Researcher: An arginine in a loop stands out in this mostly helical site on an HTH araC/xylS-type domain-containing protein from a Verrucomicrobiota bacterium. The binder is a nanobody, numbered sequentially rather than by an antibody scheme.

Target: MFKKATGISFIDYLSRARVEKSQTLLLNPNSRISEAAFASGFHSMTNFNRAFRRIVGRSPTQFRELLPKLRRSGRNGQ

Starting nanobody: QVQLVESGGGLVQAGGSLRLSCAASGYTSSIYLMGWFRQAPGKEREGVAAMIQRTDFPLYADSVKGRFTISRDKGKNTVYLQMDSLKPEDTATYYCAALGNSDIDDDSFHWGQGTQVTVSS

Predicted complex (target, then binder):
Amino acid sequence: MFKKATGISFIDYLSRARVEKSQTLLLNPNSRISEAAFASGFHSMTNFNRAFRRIVGRSPTQFRELLPKLRRSGRNGQ
Amino acid sequence: QVQLVESGGGLVQAGGSLRLSCAASGYTSSIYLMGWFRQAPGKEREGVAAMIQRTDFPLYADSVKGRFTISRDKGKNTVYLQMDSLKPEDTATYYCAALGNSDIDDDSFHWGQGTQVTVSS
Repeated sequence: MFKKATGISFIDYLSRARVEKSQTLLLNPNSRISEAAFASGFHSMTNFNRAFRRIVGRSPTQFRELLPKLRRSGRNGQ
Repeated sequence: QVQLVESGGGLVQAGGSLRLSCAASGYTSSIYLMGWFRQAPGKEREGVAAMIQRTDFPLYADSVKGRFTISRDKGKNTVYLQMDSLKPEDTATYYCAALGNSDIDDDSFHWGQGTQVTVSS
């Protein structure tokens, strides 16, 4: 009964929370993207990839590819 | 034509604070990421902090975590960098950078002209 009134917004809320959690998990360069997806509460990579792109604006792979550039420091190329 | 305008740089003693701001204009599509890079003399440009605009998710270089905070104005294409506990090693030119949703590589970043931050010991 109450589920009818909040069902769509509850599902959208869960997807956003799961994607936000996955962004944090993807900060670890040694973790697999699939591990981050399942640890965030997704049950399929298809659903994860679609939700992540919709909410974040880029694929999980594209999001992760920018991280090393933000972690470089100094002229030593580290 | 895309323009990024930085402000807030200056001279400060070690342990002090500064707040940088950057406003973007001229985008025809939405912005994916806005953030800050810095370059000290004789060094390569390095990332400092960035924010995914759609989720307000912050990204930080390890060297600034816990000392710097990136934030933004919702409804404006403006980001801020609060820099606390500044060290002489933070001395650099700070460049605002933005990546549009249609950009696909690093060469697609739009850059501001830079603002100088100098931290004296």

Modeller: That arginine is target R58. Every structure and outcome here is a computer prediction, with binding judged by how a model scores the interface.

Researcher: What does Y32R+D103G do to the nanobody?

Modeller: Predicted binding is sharply reduced, with no reliable pose. In CDR1, Y32 lies against target V56, G57 and R58, while the backbone of D103 in CDR3 hydrogen-bonds to R58. Arginine may be repelled there and glycine may loosen the loop, but their effects are inseparable.

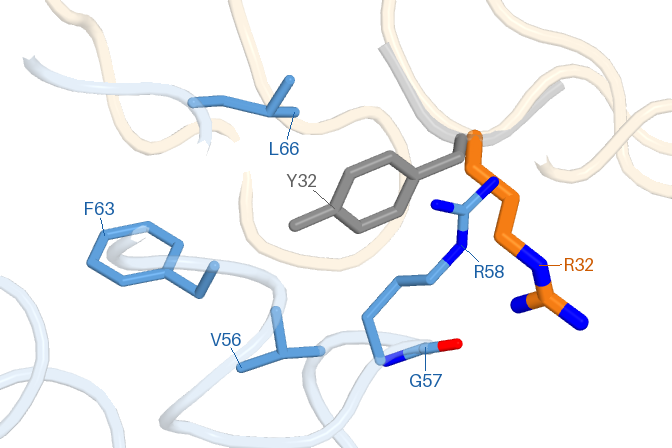
Y32R beside target V56, G57 and R58, with the old side chain gray, the new one orange and target residues blue. Throughout, dashed lines are the polar contacts of just the one model drawn; some don't hold up in repeat predictions, and the text doesn't count them.

Researcher: And L33F+F57I?

Modeller: The modelled interaction gets much weaker and the docking becomes uncertain. L33 only grazes target L66, but F57 in CDR2 spreads across target Q23, T24, L27 and F63. Isoleucine may cover less of that surface, though the bulkier F33 could also be responsible.

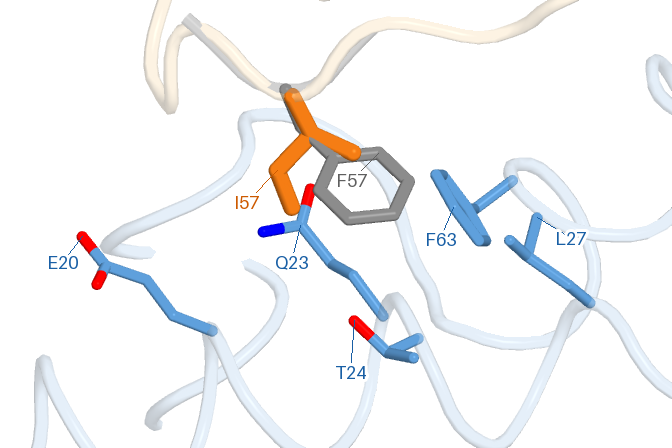
F57I with target Q23, T24, L27 and F63.

Researcher: How does I52V+F57L+D103E fare?

Modeller: It is far inferior by the score and has no trustworthy pose. Both I52 and F57 rest on target F63, so shrinking them together could leave a gap. The longer acid at 103 complicates that inference.

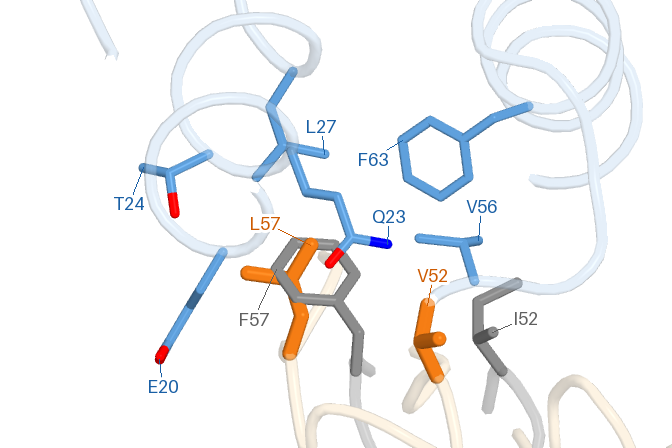
I52V and F57L around target L27, V56 and F63.

Researcher: What about L59F+L99F?

Modeller: Predicted affinity decreases steeply, leaving the placement unresolved. L59 in CDR2 meets target L67 and L70, and L99 in CDR3 meets target R58. Either spot may be unable to accommodate a rigid ring.

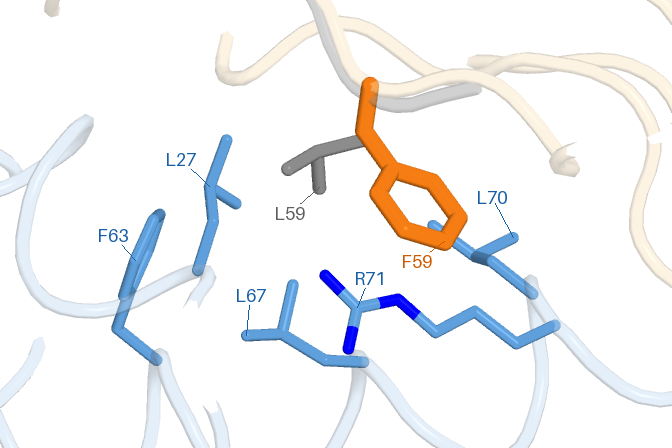
L59F near target L67 and L70.

Researcher: And I104E alone, in CDR3?

Modeller: It is predicted to impair binding severely, and no dependable pose emerges. I104 has no consistent target contact, so the contacts offer no explanation.

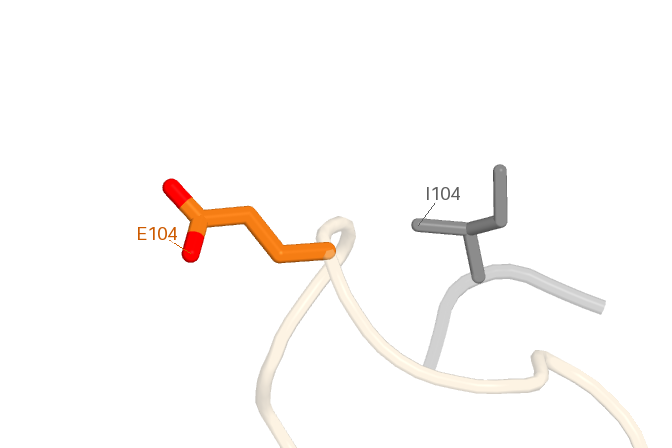
I104E, with no target residue near enough to draw.

Researcher: What comes of Y32E+T55S?

Modeller: This mutant is greatly inferior by the score, its orientation unclear. T55 in CDR2 hydrogen-bonds to target Q23 and nestles against I55 and V56. Serine keeps the hydroxyl but drops the methyl, while glutamate removes the ring at 32, so either could cost packing.

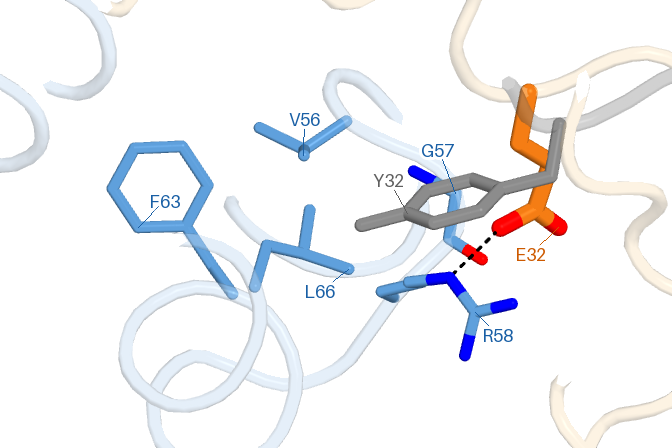
Y32E beside target V56, G57 and R58.

Researcher: How about Y32W+L99M?

Modeller: Predicted binding is improved, and this becomes the working design. W32 keeps tyrosine's contacts, reaches target L66 and hydrogen-bonds to the backbone of V56, as its larger ring and NH group would allow. M99 trades target R58 for L66, and the nanobody's I52 picks up target V56. Better nonpolar coverage is a plausible cause, but neither change can claim it alone.

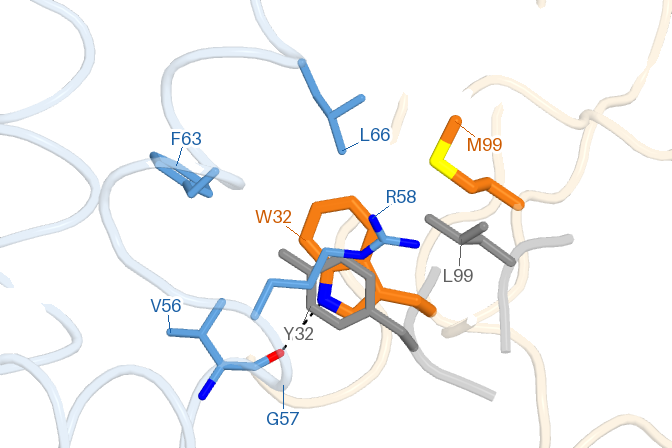
Y32W and L99M with target V56, R58 and L66.

Researcher: What does T55R do on that background?

Modeller: The modelled interaction gets far weaker, with no credible pose. Threonine fits against target Q23, I55 and V56. A long, charged side chain probably suits that niche poorly, especially with target R16 nearby.

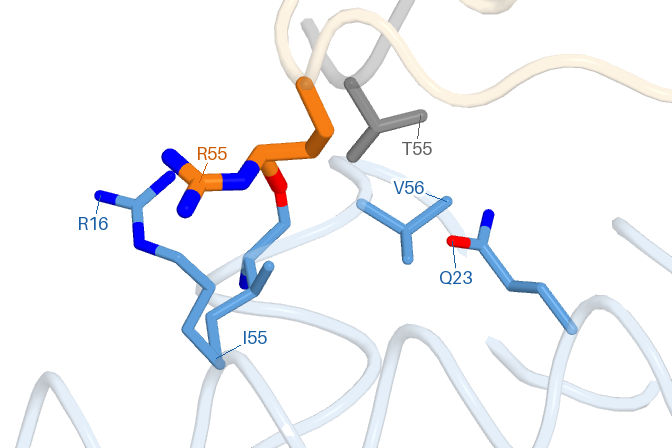
T55R among target R16, Q23, I55 and V56.

Researcher: And L33P?

Modeller: Predicted affinity decreases greatly and the pose is in doubt. L33 now touches target L70. Proline shortens that reach and removes a backbone NH, which could distort CDR1 right beside W32.

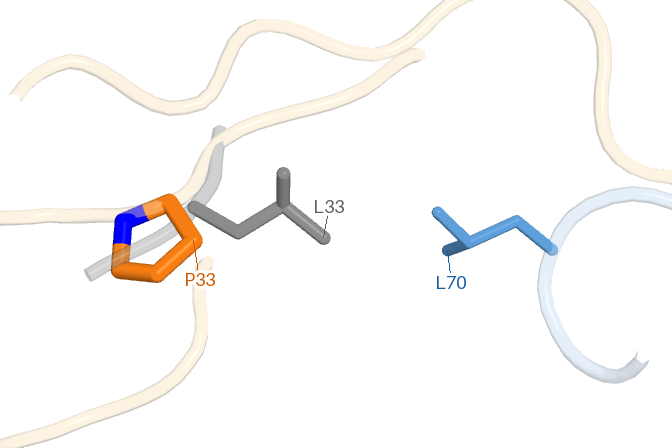
L33P near target L70.

Researcher: What is the result of W32Q+R54D+D103S?

Modeller: Predicted binding is heavily reduced, without a settled arrangement. D103 no longer has a stable contact, but glutamine gives up the broad ring of W32. Aspartate reverses the charge of the nanobody's R54, which hydrogen-bonds to target R16 and to the backbone of the target's own R54. Either loss could matter.

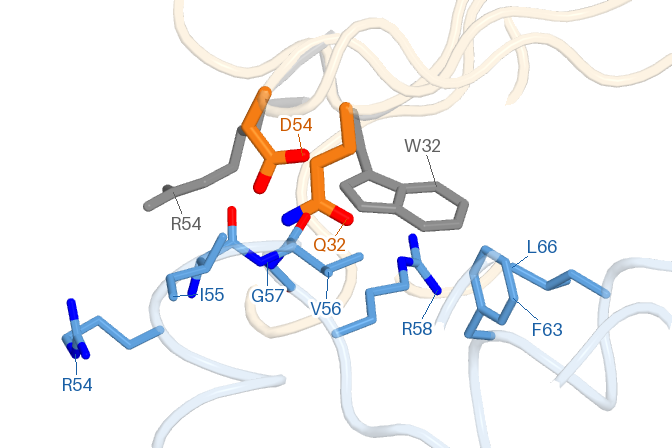
W32Q and R54D facing target R54, V56, G57 and R58.

Researcher: And T55V+S102N+F109W?

Modeller: The mutant is far inferior by the score and cannot be placed with confidence. Valine resembles threonine in shape but lacks a hydroxyl to offer target Q23. S102 and F109 merely brush target R58 and L70, respectively, though enlarging them may also contribute.

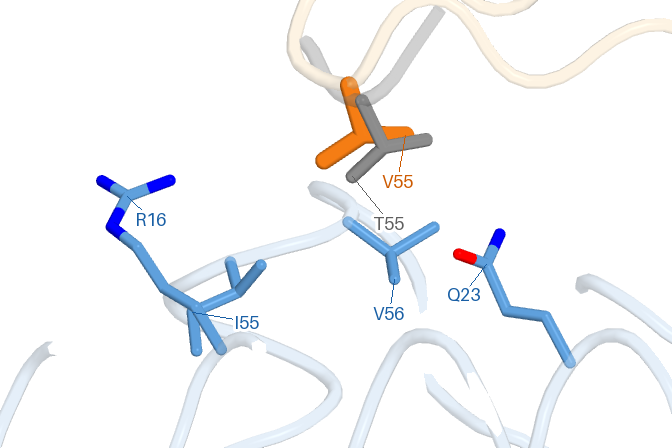
T55V beside target Q23, I55 and V56.

Researcher: What about T55V+M99W+S102W?

Modeller: This combination is predicted to impair binding greatly, and its pose is unreliable. The hydroxyl at 55 is missing again, while tryptophans may crowd CDR3, where M99 meets target L66. Valine is a shared suspect, but neither mutant isolates it.

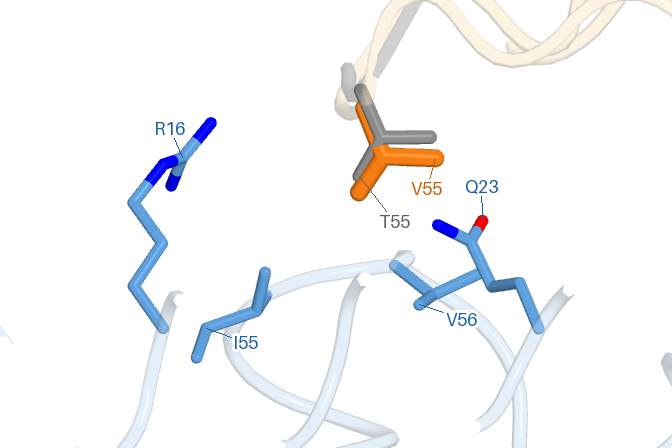
T55V with target R16, Q23, I55 and V56.

Researcher: How does R54W fare in CDR2?

Modeller: Predicted affinity decreases sharply, with no convincing complex. The nanobody's arginine lies on target G57 and hydrogen-bonds to the backbone of target R54. Tryptophan is stiffer and has fewer donors, so it probably cannot reproduce that fit.

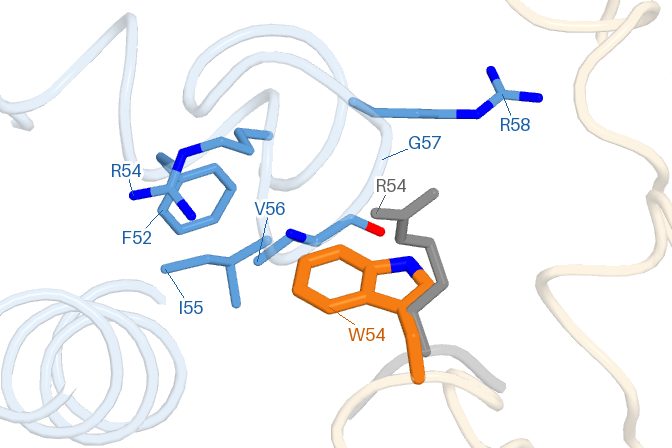
R54W against target R54, I55, V56 and G57.

Researcher: And G100L+I104E+D106T, all in CDR3?

Modeller: The modelled interaction gets stronger, so all three join the working design. L100 preserves the backbone hydrogen bond to target R58, and T106, like the aspartate before it, has no lasting contact. E104 forms a salt bridge with target R53, hydrogen-bonds to Q62 and leans on R58. The nanobody's L59 also picks up target L70. An acid suits those arginines, yet I104E alone fares badly in the starting design, so context evidently matters and the credit remains unassigned.

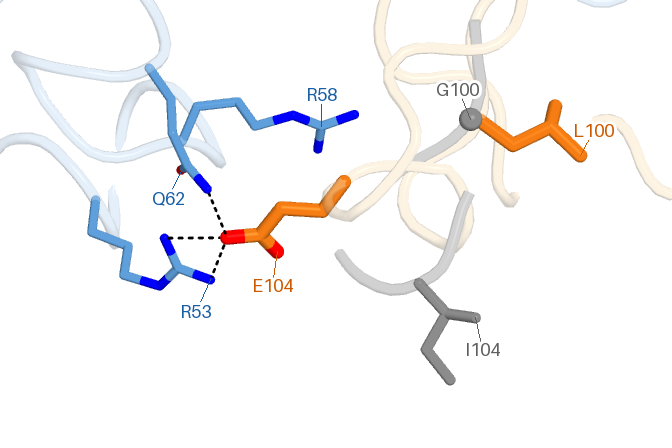
G100L and I104E near target R53, R58 and Q62.

Researcher: What does I52P do?

Modeller: Predicted binding is greatly reduced, and the docking is no longer secure. I52 spans target V56 and F63. Proline probably fills that nonpolar space less well and may bend CDR2.

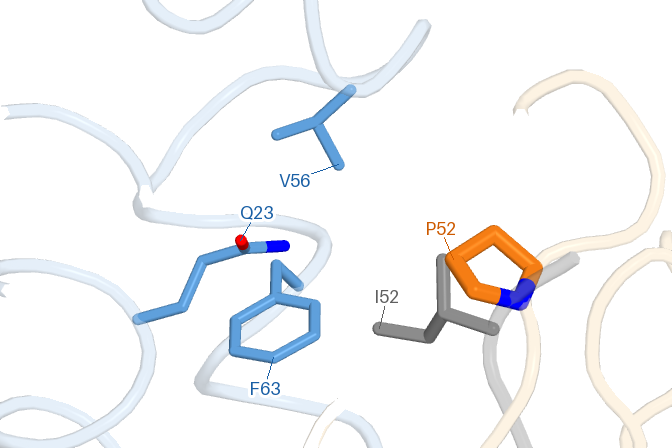
I52P near target V56 and F63.

Researcher: And A50L?

Modeller: It is superior by the score and enters the working design. Alanine in CDR2 touches only target L70, whereas leucine also reaches L66, probably filling spare room between nonpolar side chains. Framework G47 gains a backbone-to-backbone hydrogen bond with target K69. The gain comes even though I52 loses target V56, and framework R38 and K43 approach the like-charged target R72.

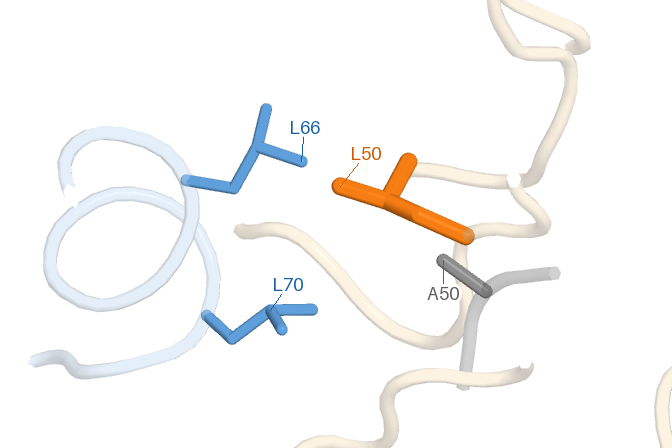
A50L beside target L66 and L70.

Researcher: What happens with E104H?

Modeller: Predicted binding is essentially unchanged, and the working design keeps glutamate. Histidine loses the links to target R53, R58 and Q62 and forms no steady replacement. Those contacts therefore seem dispensable here, however attractive the salt bridge looks.

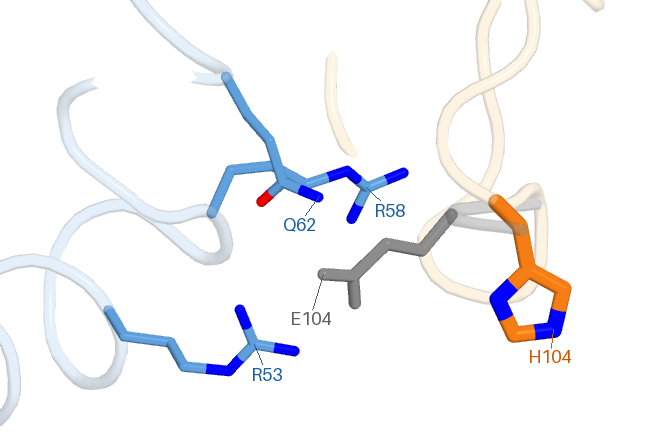
E104H with target R53, R58 and Q62.

Researcher: Which design is best overall?

Modeller: The one carrying Y32W+A50L+L99M+G100L+I104E+D106T. Its modelled interaction is far stronger than the starting nanobody's, and the interface is confidently predicted.

Final nanobody: QVQLVESGGGLVQAGGSLRLSCAASGYTSSIWLMGWFRQAPGKEREGVALMIQRTDFPLYADSVKGRFTISRDKGKNTVYLQMDSLKPEDTATYYCAAMLNSDEDTDSFHWGQGTQVTVSS

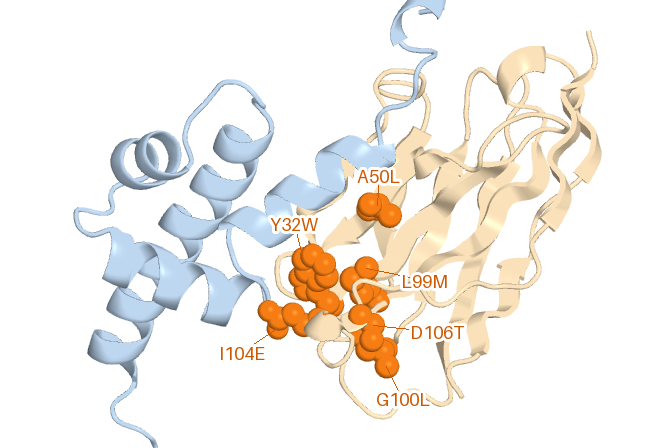
The whole final complex, with the target pale blue, the nanobody pale orange and changed side chains as orange spheres.

Researcher: What does this target want from a binder?

Modeller: The predictions favor well-fitted nonpolar side chains over target L27, F63, L66 and L70, supplied by the nanobody's L33, L50, I52, F57 and L59. Leucine in place of alanine at 50 is the one gain traced to a single change.

Around target residues 54 to 58, they favor packing combined with hydrogen bonds. That means a large aromatic donor such as tryptophan at nanobody position 32, arginine at 54, threonine at 55 to reach target Q23, and a CDR3 backbone that meets target R58 at positions 100 and 101. Position 104 accepts glutamate or histidine in the final design.

They disfavor proline at nanobody positions 33 and 52, tryptophan at 54 and arginine at 55. With less certainty, since these appear only in combinations, they also argue against losing the ring at 32 or 57, putting serine or valine at 55, and adding an aromatic at 59 or 99.